Our target is a DUF306 domain-containing protein from Acinetobacter gerneri, possibly a single domain of it: MNKFVVVTLMASAISFVGCASNEPSTHYPISREHGSELLQKRTWVLTHLGSTRTQLKATDNKPSLSFDQSTNRFSGSDGCNRIMGTYKATEQSLLFSAVAGTQMMCQENQQLSANYKQALSKVSRYKASGHHLTLLDAQGTTLLRFESTVQPR

Our starting design is a minibinder of 68 residues: NPLKNSKLEWKLDIPPGVTKEDLEKFLPEAREDLIRELRKQGVSPEDAARKLRKQDEQMRRALAKYDQ

In silico complex, binder last:
Amino acid sequence: MNKFVVVTLMASAISFVGCASNEPSTHYPISREHGSELLQKRTWVLTHLGSTRTQLKATDNKPSLSFDQSTNRFSGSDGCNRIMGTYKATEQSLLFSAVAGTQMMCQENQQLSANYKQALSKVSRYKASGHHLTLLDAQGTTLLRFESTVQPR
Amino acid sequence: NPLKNSKLEWKLDIPPGVTKEDLEKFLPEAREDLIRELRKQGVSPEDAARKLRKQDEQMRRALAKYDQ
């Protein structure tokens, strides 16, 4: 006399989390911003001369760049003197021209300023991503690296 | 110490192709940079004012060049 066992087949509810939801997640949605749009949105402060991180005090005038799309003008500091000029940027190229500047003798950072201006004169390419800007020569050699200061509004 | 204070002199280098609008935007920022450097070097208020007056005169002369 066989007692039949109730086989409860628990079909595991396969929760397909098959919403391959696109993870809009914590990231800002990808825009169609070109590299030049990001370049022109930020003020860039030097962090590296080539591969060497700069050693600047909080009170030092740090080399910086900003780019004004409405006028095609750039401006900034070389760590001692104020510089400005015009620029042309595509998604990957950057050319400076018509550069003007002050020529005061600063007590500190003269060599940094000279090396910075020399590096600027070789720039022909750039990469802008997030809060980082890299300026490169025609061969793709890194000349300068910058970080943006995030500006809350 | 005959050379220390004479070293902080401001000069403006304006290559061809710089417009009056370029200078009008640039010069106030250059003035702030000079003020910052004078302060960093501990220049007295009186000497700083004198150097700023010299810079302001040079700026005025540079702008007047465009009003011919």

The site centers on the target strand from Val99 to Gln103, which pairs with a binder strand. Alongside, the binder's first helix lays Phe26 against target Arg82, Ile83 and Met84, forms salt bridges with target Arg73 and Arg82, and reaches the target loop from Met104 to Glu108.

All the structures and effects we will see are predictions, untested by experiment. Each candidate mutates the template, meaning the best binder so far.

We begin with leucine 8 to methionine and leucine 23 to phenylalanine. The former leucine grazes target Met104 and Met105, the latter target Met84. The modelled interface deteriorates, and with no reliable placement of the binder, we cannot say which mutation is responsible.

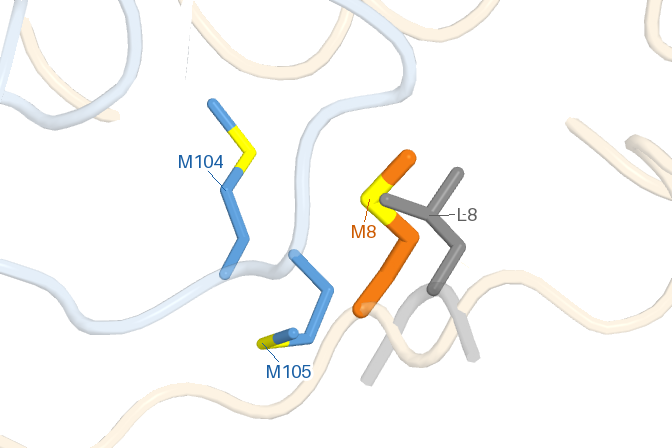
Leucine 8 to methionine beside target Met104 and Met105, with the old side chain gray, the new one orange and the target blue. The close-ups each come from a single predicted structure, whose polar contacts are dashed; a bond that most other predictions lack is treated as absent in the text.

Next come lysine 7 to methionine, in a loop brushing target Met105, and aspartate 13 to threonine, in the strand, where the aspartate hydrogen-bonds to target Gly101 and Gln103. Predicted binding is about the same, so the template stays. Thr13 keeps the backbone bond to Gly101 but loses the bond to Gln103, which may be dispensable.

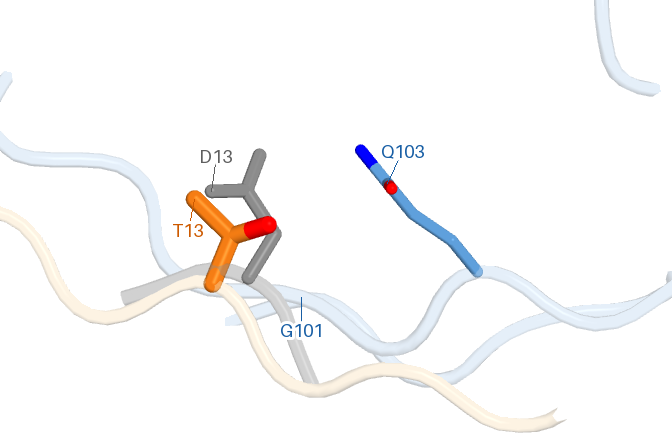
Aspartate 13 to threonine, with target Gly101 and Gln103.

In the helix, we take alanine 30 to aspartate and aspartate 33 to tyrosine. The alanine rests against target Arg82, and the aspartate forms a salt bridge with it. This pair is predicted to weaken binding. No dependable pose emerges; losing the bridge or crowding a charge into the alanine's space could be the cause.

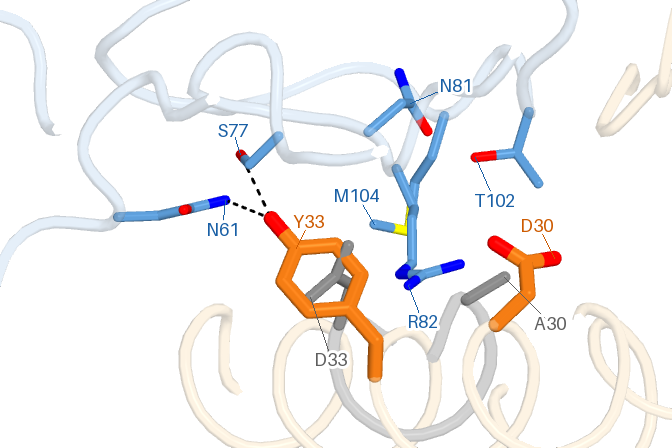
Alanine 30 to aspartate and aspartate 33 to tyrosine, around target Arg82.

Now consider leucine 12 to isoleucine in the strand and leucine 34 to phenylalanine in the helix. These leucines only skim target Gly101 and Met104, respectively. The modelled interface improves greatly, and both mutations enter the template. The new side chains also touch lightly, but binder Leu8 now packs against target Met105. Isoleucine's preference for strands may help, though the contacts hardly explain so large a gain.

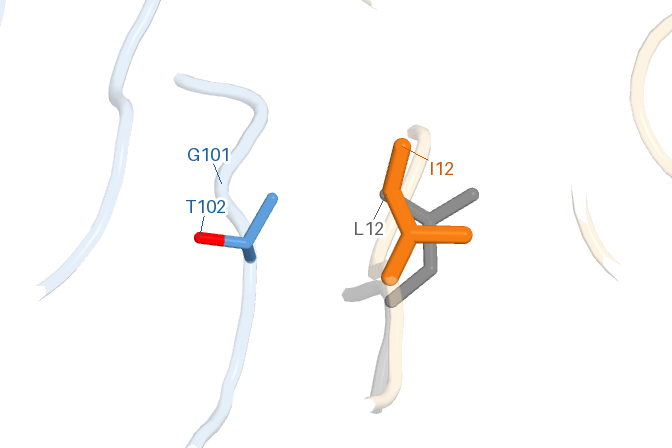
Leucine 12 to isoleucine, with target Gly101 and Thr102.

Lysine 11 to methionine changes a strand residue whose backbone pairs with target Gln103. It is predicted to weaken binding sharply. The backbone bond survives, so the contacts offer no explanation; perhaps the lysine's charge matters.

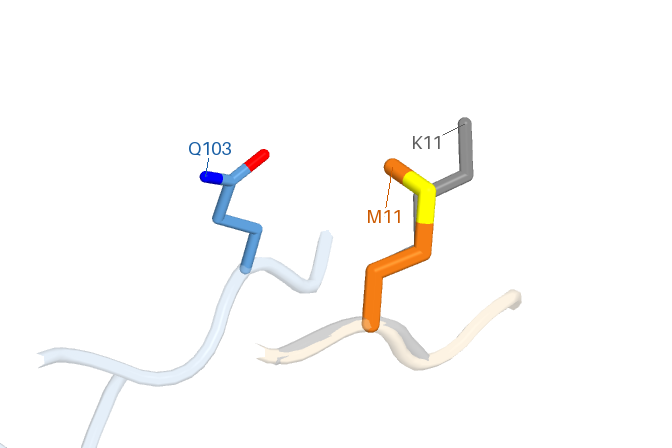
Lysine 11 to methionine, opposite target Gln103.

The next candidate combines proline 15 to tyrosine with glutamate 37 to arginine. The proline lies on target Val99 and Ala100, while the glutamate meets target Met104 and Cys106 and bonds to the Gln107 backbone. The modelled interface deteriorates badly. Tyr15 gains a backbone bond to target Val99, but Arg37 bonds to target Cys80 instead of Gln107, possibly loosening the hold on that loop.

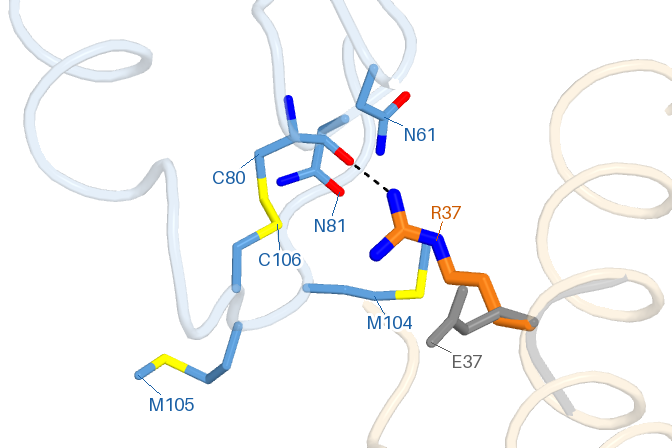
Glutamate 37 to arginine near target Cys80 and Met104, with the old binder overlaid on the new pose.

What about lysine 11 to proline with phenylalanine 26 to tyrosine? The lysine pairs with target Gln103, and the ring sits among target Arg82, Ile83, Met84, Gly101 and Thr102. Predicted binding weakens greatly, and the pose is uncertain. Proline lacks the amide hydrogen used in strand pairing, and a hydroxyl may fit poorly in the ring's niche.

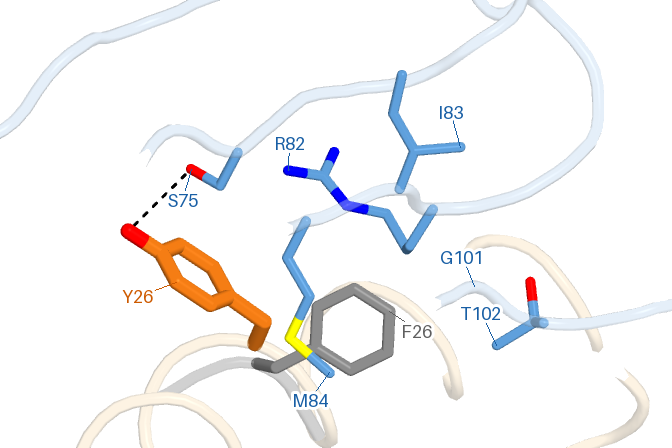
Phenylalanine 26 to tyrosine, among target Arg82, Met84 and Thr102.

We turn to glutamate 9 to aspartate and glutamine 41 to valine. The glutamate, in a loop, skims target Gln103 through Met105; the glutamine, in the helix, bonds to the backbone of target Met105 and leans on Gln107. Here the modelled interface deteriorates markedly. Valine's side chain cannot make that bond, a plausible cost, and binder Leu8 loses its packing too.

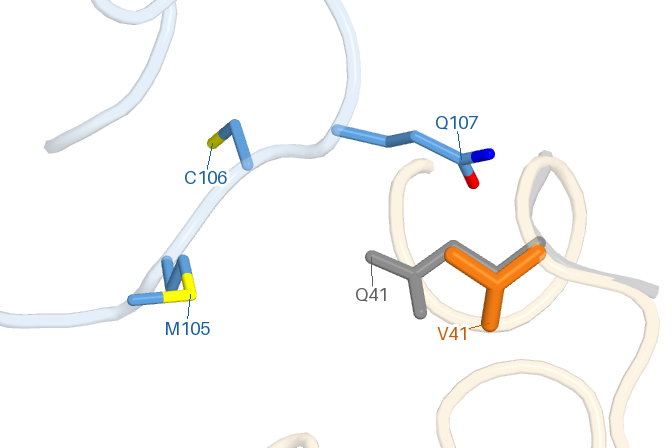
Glutamine 41 to valine, with target Met105, Cys106 and Gln107.

Glutamate 29 to aspartate shortens a helix residue that meets target Arg82 through packing and a salt bridge. The modelled interface is essentially unchanged, and we keep the template. Asp29 retains only the packing, suggesting that this bridge is not essential.

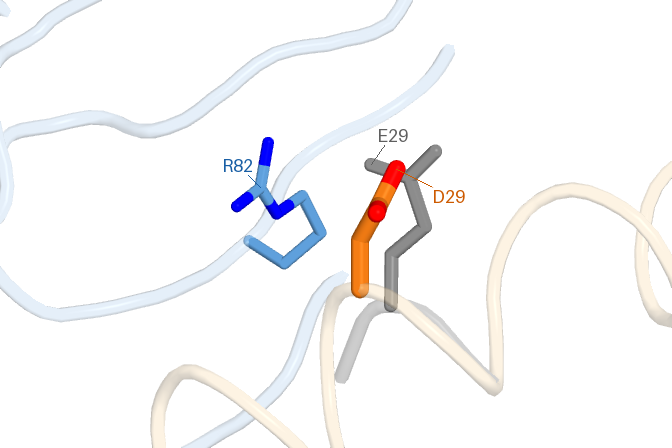
Glutamate 29 to aspartate, beside target Arg82.

Now take glutamate 9 to leucine, at the fringe of target Met104, and aspartate 22 to arginine. The aspartate, in the helix, touches target Met84 and forms a salt bridge with target Arg73. The combination is predicted to weaken binding severely. There is no trustworthy pose, but repulsion between the two arginines is a reasonable suspect.

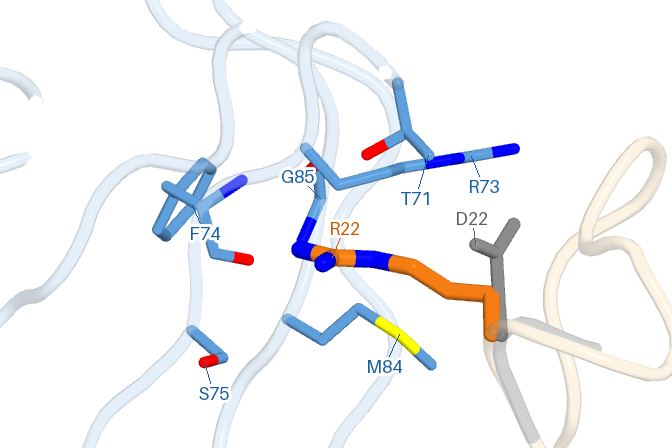
Aspartate 22 to arginine near target Arg73 and Met84, overlaid on the template's pose.

Aspartate 13 to leucine comes with glutamine 41 to histidine, at positions bonded to the backbones of target Gly101 and Met105, respectively. The modelled interface deteriorates substantially. Leu13 keeps its strand pairing, but His41 finds no lasting contact and binder Glu37 loses its bond to target Gln107, so the trouble may lie along that loop.

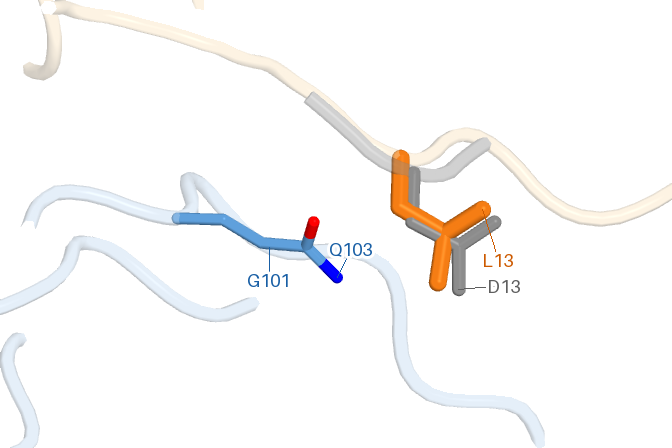
Aspartate 13 to leucine, with target Gly101 and Gln103.

Two loop mutations follow, glutamate 9 to threonine and glycine 17 to tyrosine. The glutamate grazes target Gln103 through Met105, and the glycine's backbone bonds to target Arg73. They are predicted to strengthen binding, and both join the template. Tyr17 keeps that bond, spreads over target Arg73, Gly85, Thr86 and Ala98, and bonds to the Ala98 backbone. This added surface probably helps, although we cannot separate it from the effect of Thr9.

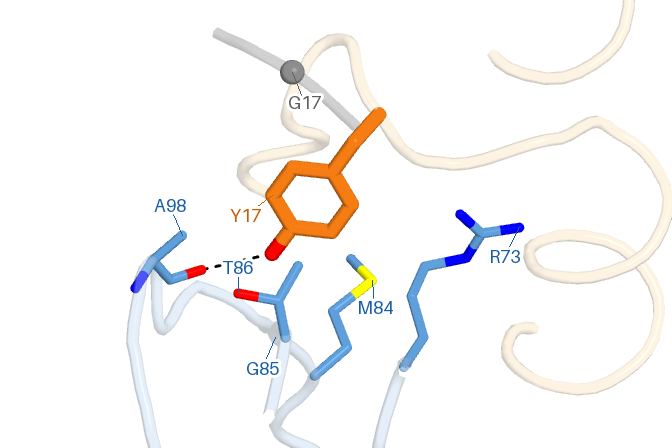
Glycine 17 to tyrosine, with target Arg73, Gly85, Thr86 and Ala98.

Next are threonine 19 to glutamine, in a loop just reaching target Arg73, and glutamine 41 to threonine, at the contact with target Met105 and Gln107. Predicted binding weakens steeply. Gln19 now rests on Arg73, but Thr41 makes no bond to Met105, presumably for lack of reach, and binder Lys40 loses its salt bridge to target Asp60.

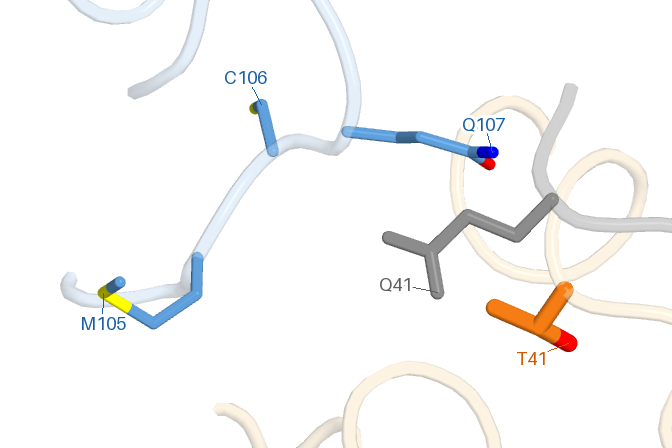
Glutamine 41 to threonine, with target Met105, Cys106 and Gln107.

Leucine 8 to lysine and alanine 30 to leucine alter residues that lie against target Met105 and Arg82, respectively. The modelled interface deteriorates heavily, leaving no convincing pose. Lysine may suit the greasy methionine poorly, or leucine may be too bulky at position 30.

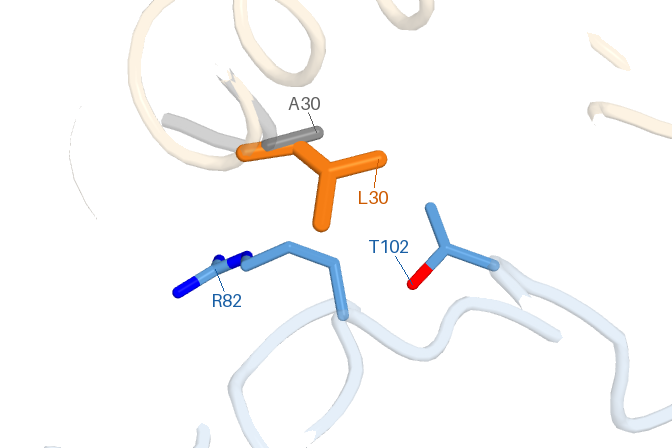
Alanine 30 to leucine near target Arg82 and Thr102, overlaid on the template's pose.

Then we have isoleucine 14 to arginine, at a strand position brushing target Met84, and glutamate 29 to glutamine, at the salt bridge to target Arg82. This is predicted to weaken binding greatly. The binder shifts, losing that bridge and the pairing of its Lys11 with target Gln103. Arg14 holds no stable contact and may unsettle the strand.

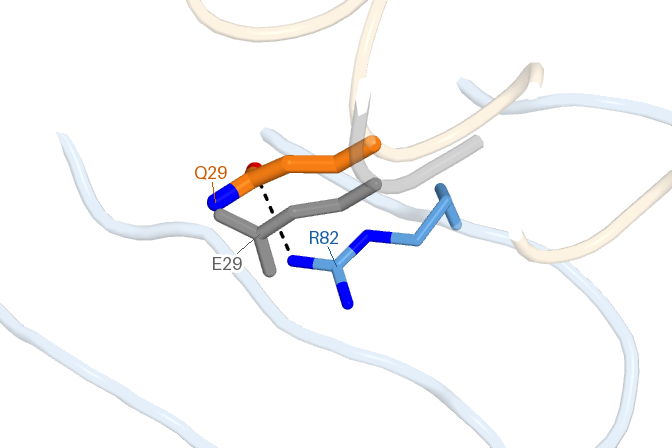
Glutamate 29 to glutamine, beside target Arg82.

Isoleucine 14 to valine trims that same side chain near target Met84. Predicted binding holds roughly level, and the template stands. Valine makes the same light contact, so either branched hydrophobic residue seems adequate.

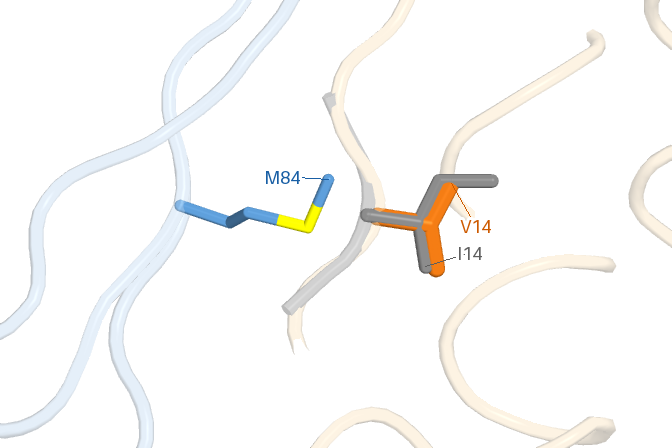
Isoleucine 14 to valine, beside target Met84.

Another candidate pairs leucine 8 to valine with glutamate 29 to valine, at the contacts with target Met105 and Arg82. The modelled interface deteriorates sharply. Val8 seems too short to stay on the target, and Val29 packs without a salt bridge; either could contribute.

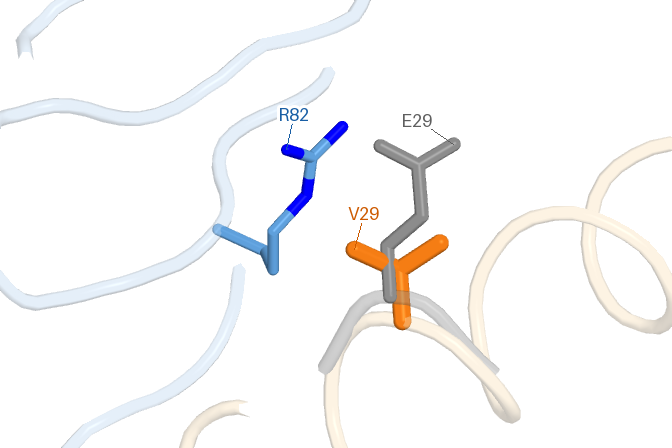
Glutamate 29 to valine, beside target Arg82.

Leucine 8 to phenylalanine changes only the residue lying on target Met105. It is predicted to weaken binding by a wide margin. The ring still meets Met105, while binder Asp13 loses its packing on target Ala100. That explains little, but side-chain shape may matter here.

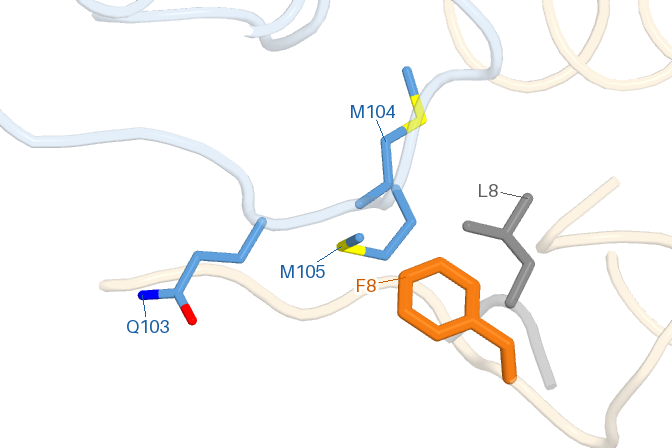
Leucine 8 to phenylalanine, with target Gln103, Met104 and Met105.

Proline 15 to glycine removes the ring resting on target Ala100. The modelled interface improves, and this becomes the template. Gly15 forms a backbone bond with target Val99, binder Val18 packs against Val99, and binder Asp13 bonds to target Gln103, although some packing is lost, including that of Tyr17 on target Arg73. Replacing proline frees a backbone amide, which probably extends the strand pairing. Tyrosine made this bond too, but came with a second mutation.

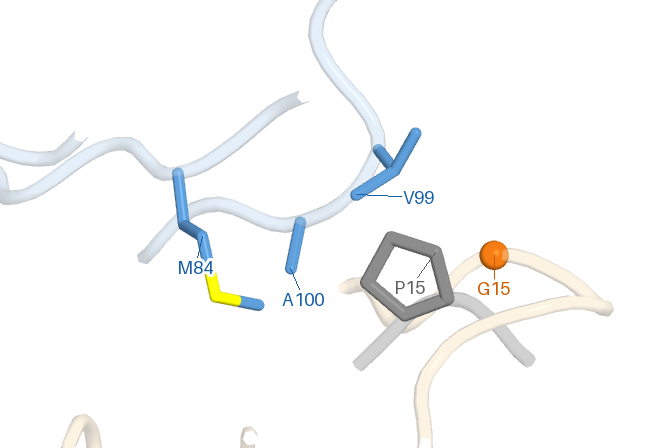
Proline 15 to glycine, with target Met84, Val99 and Ala100.

That candidate is the best overall, predicted to bind far better than the start, and it carries Thr9, Ile12, Gly15, Tyr17 and Phe34: NPLKNSKLTWKIDIGPYVTKEDLEKFLPEAREDFIRELRKQGVSPEDAARKLRKQDEQMRRALAKYDQ

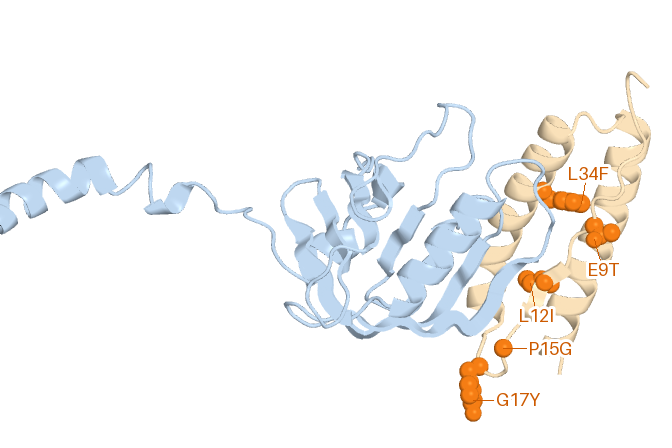
The whole final complex, with the target pale blue, the binder pale orange and side chains that differ from the start as orange spheres.

So what does this target want? The predictions favor backbone pairing from binder positions 11, 13 and 15 to target Gln103, Gly101 and Val99, with lysine at 11, isoleucine or valine at 14 and glycine at 15. They favor leucine at 8 against target Met105 and, as pairs, Ile12 with Phe34 and Thr9 with Tyr17.

Along the binder's helix, they favor Phe26 at the center, a small residue at 30, and acids at 22, 29 and 33 facing target Arg73 and Arg82. Binder Glu37 and Gln41 supply long polar side chains that reach the target loop's backbone. Although much of the evidence comes from paired mutations, the predictions argue against proline in the pairing strand, arginine at 14, 22 or 37, and replacing Leu8 or Gln41.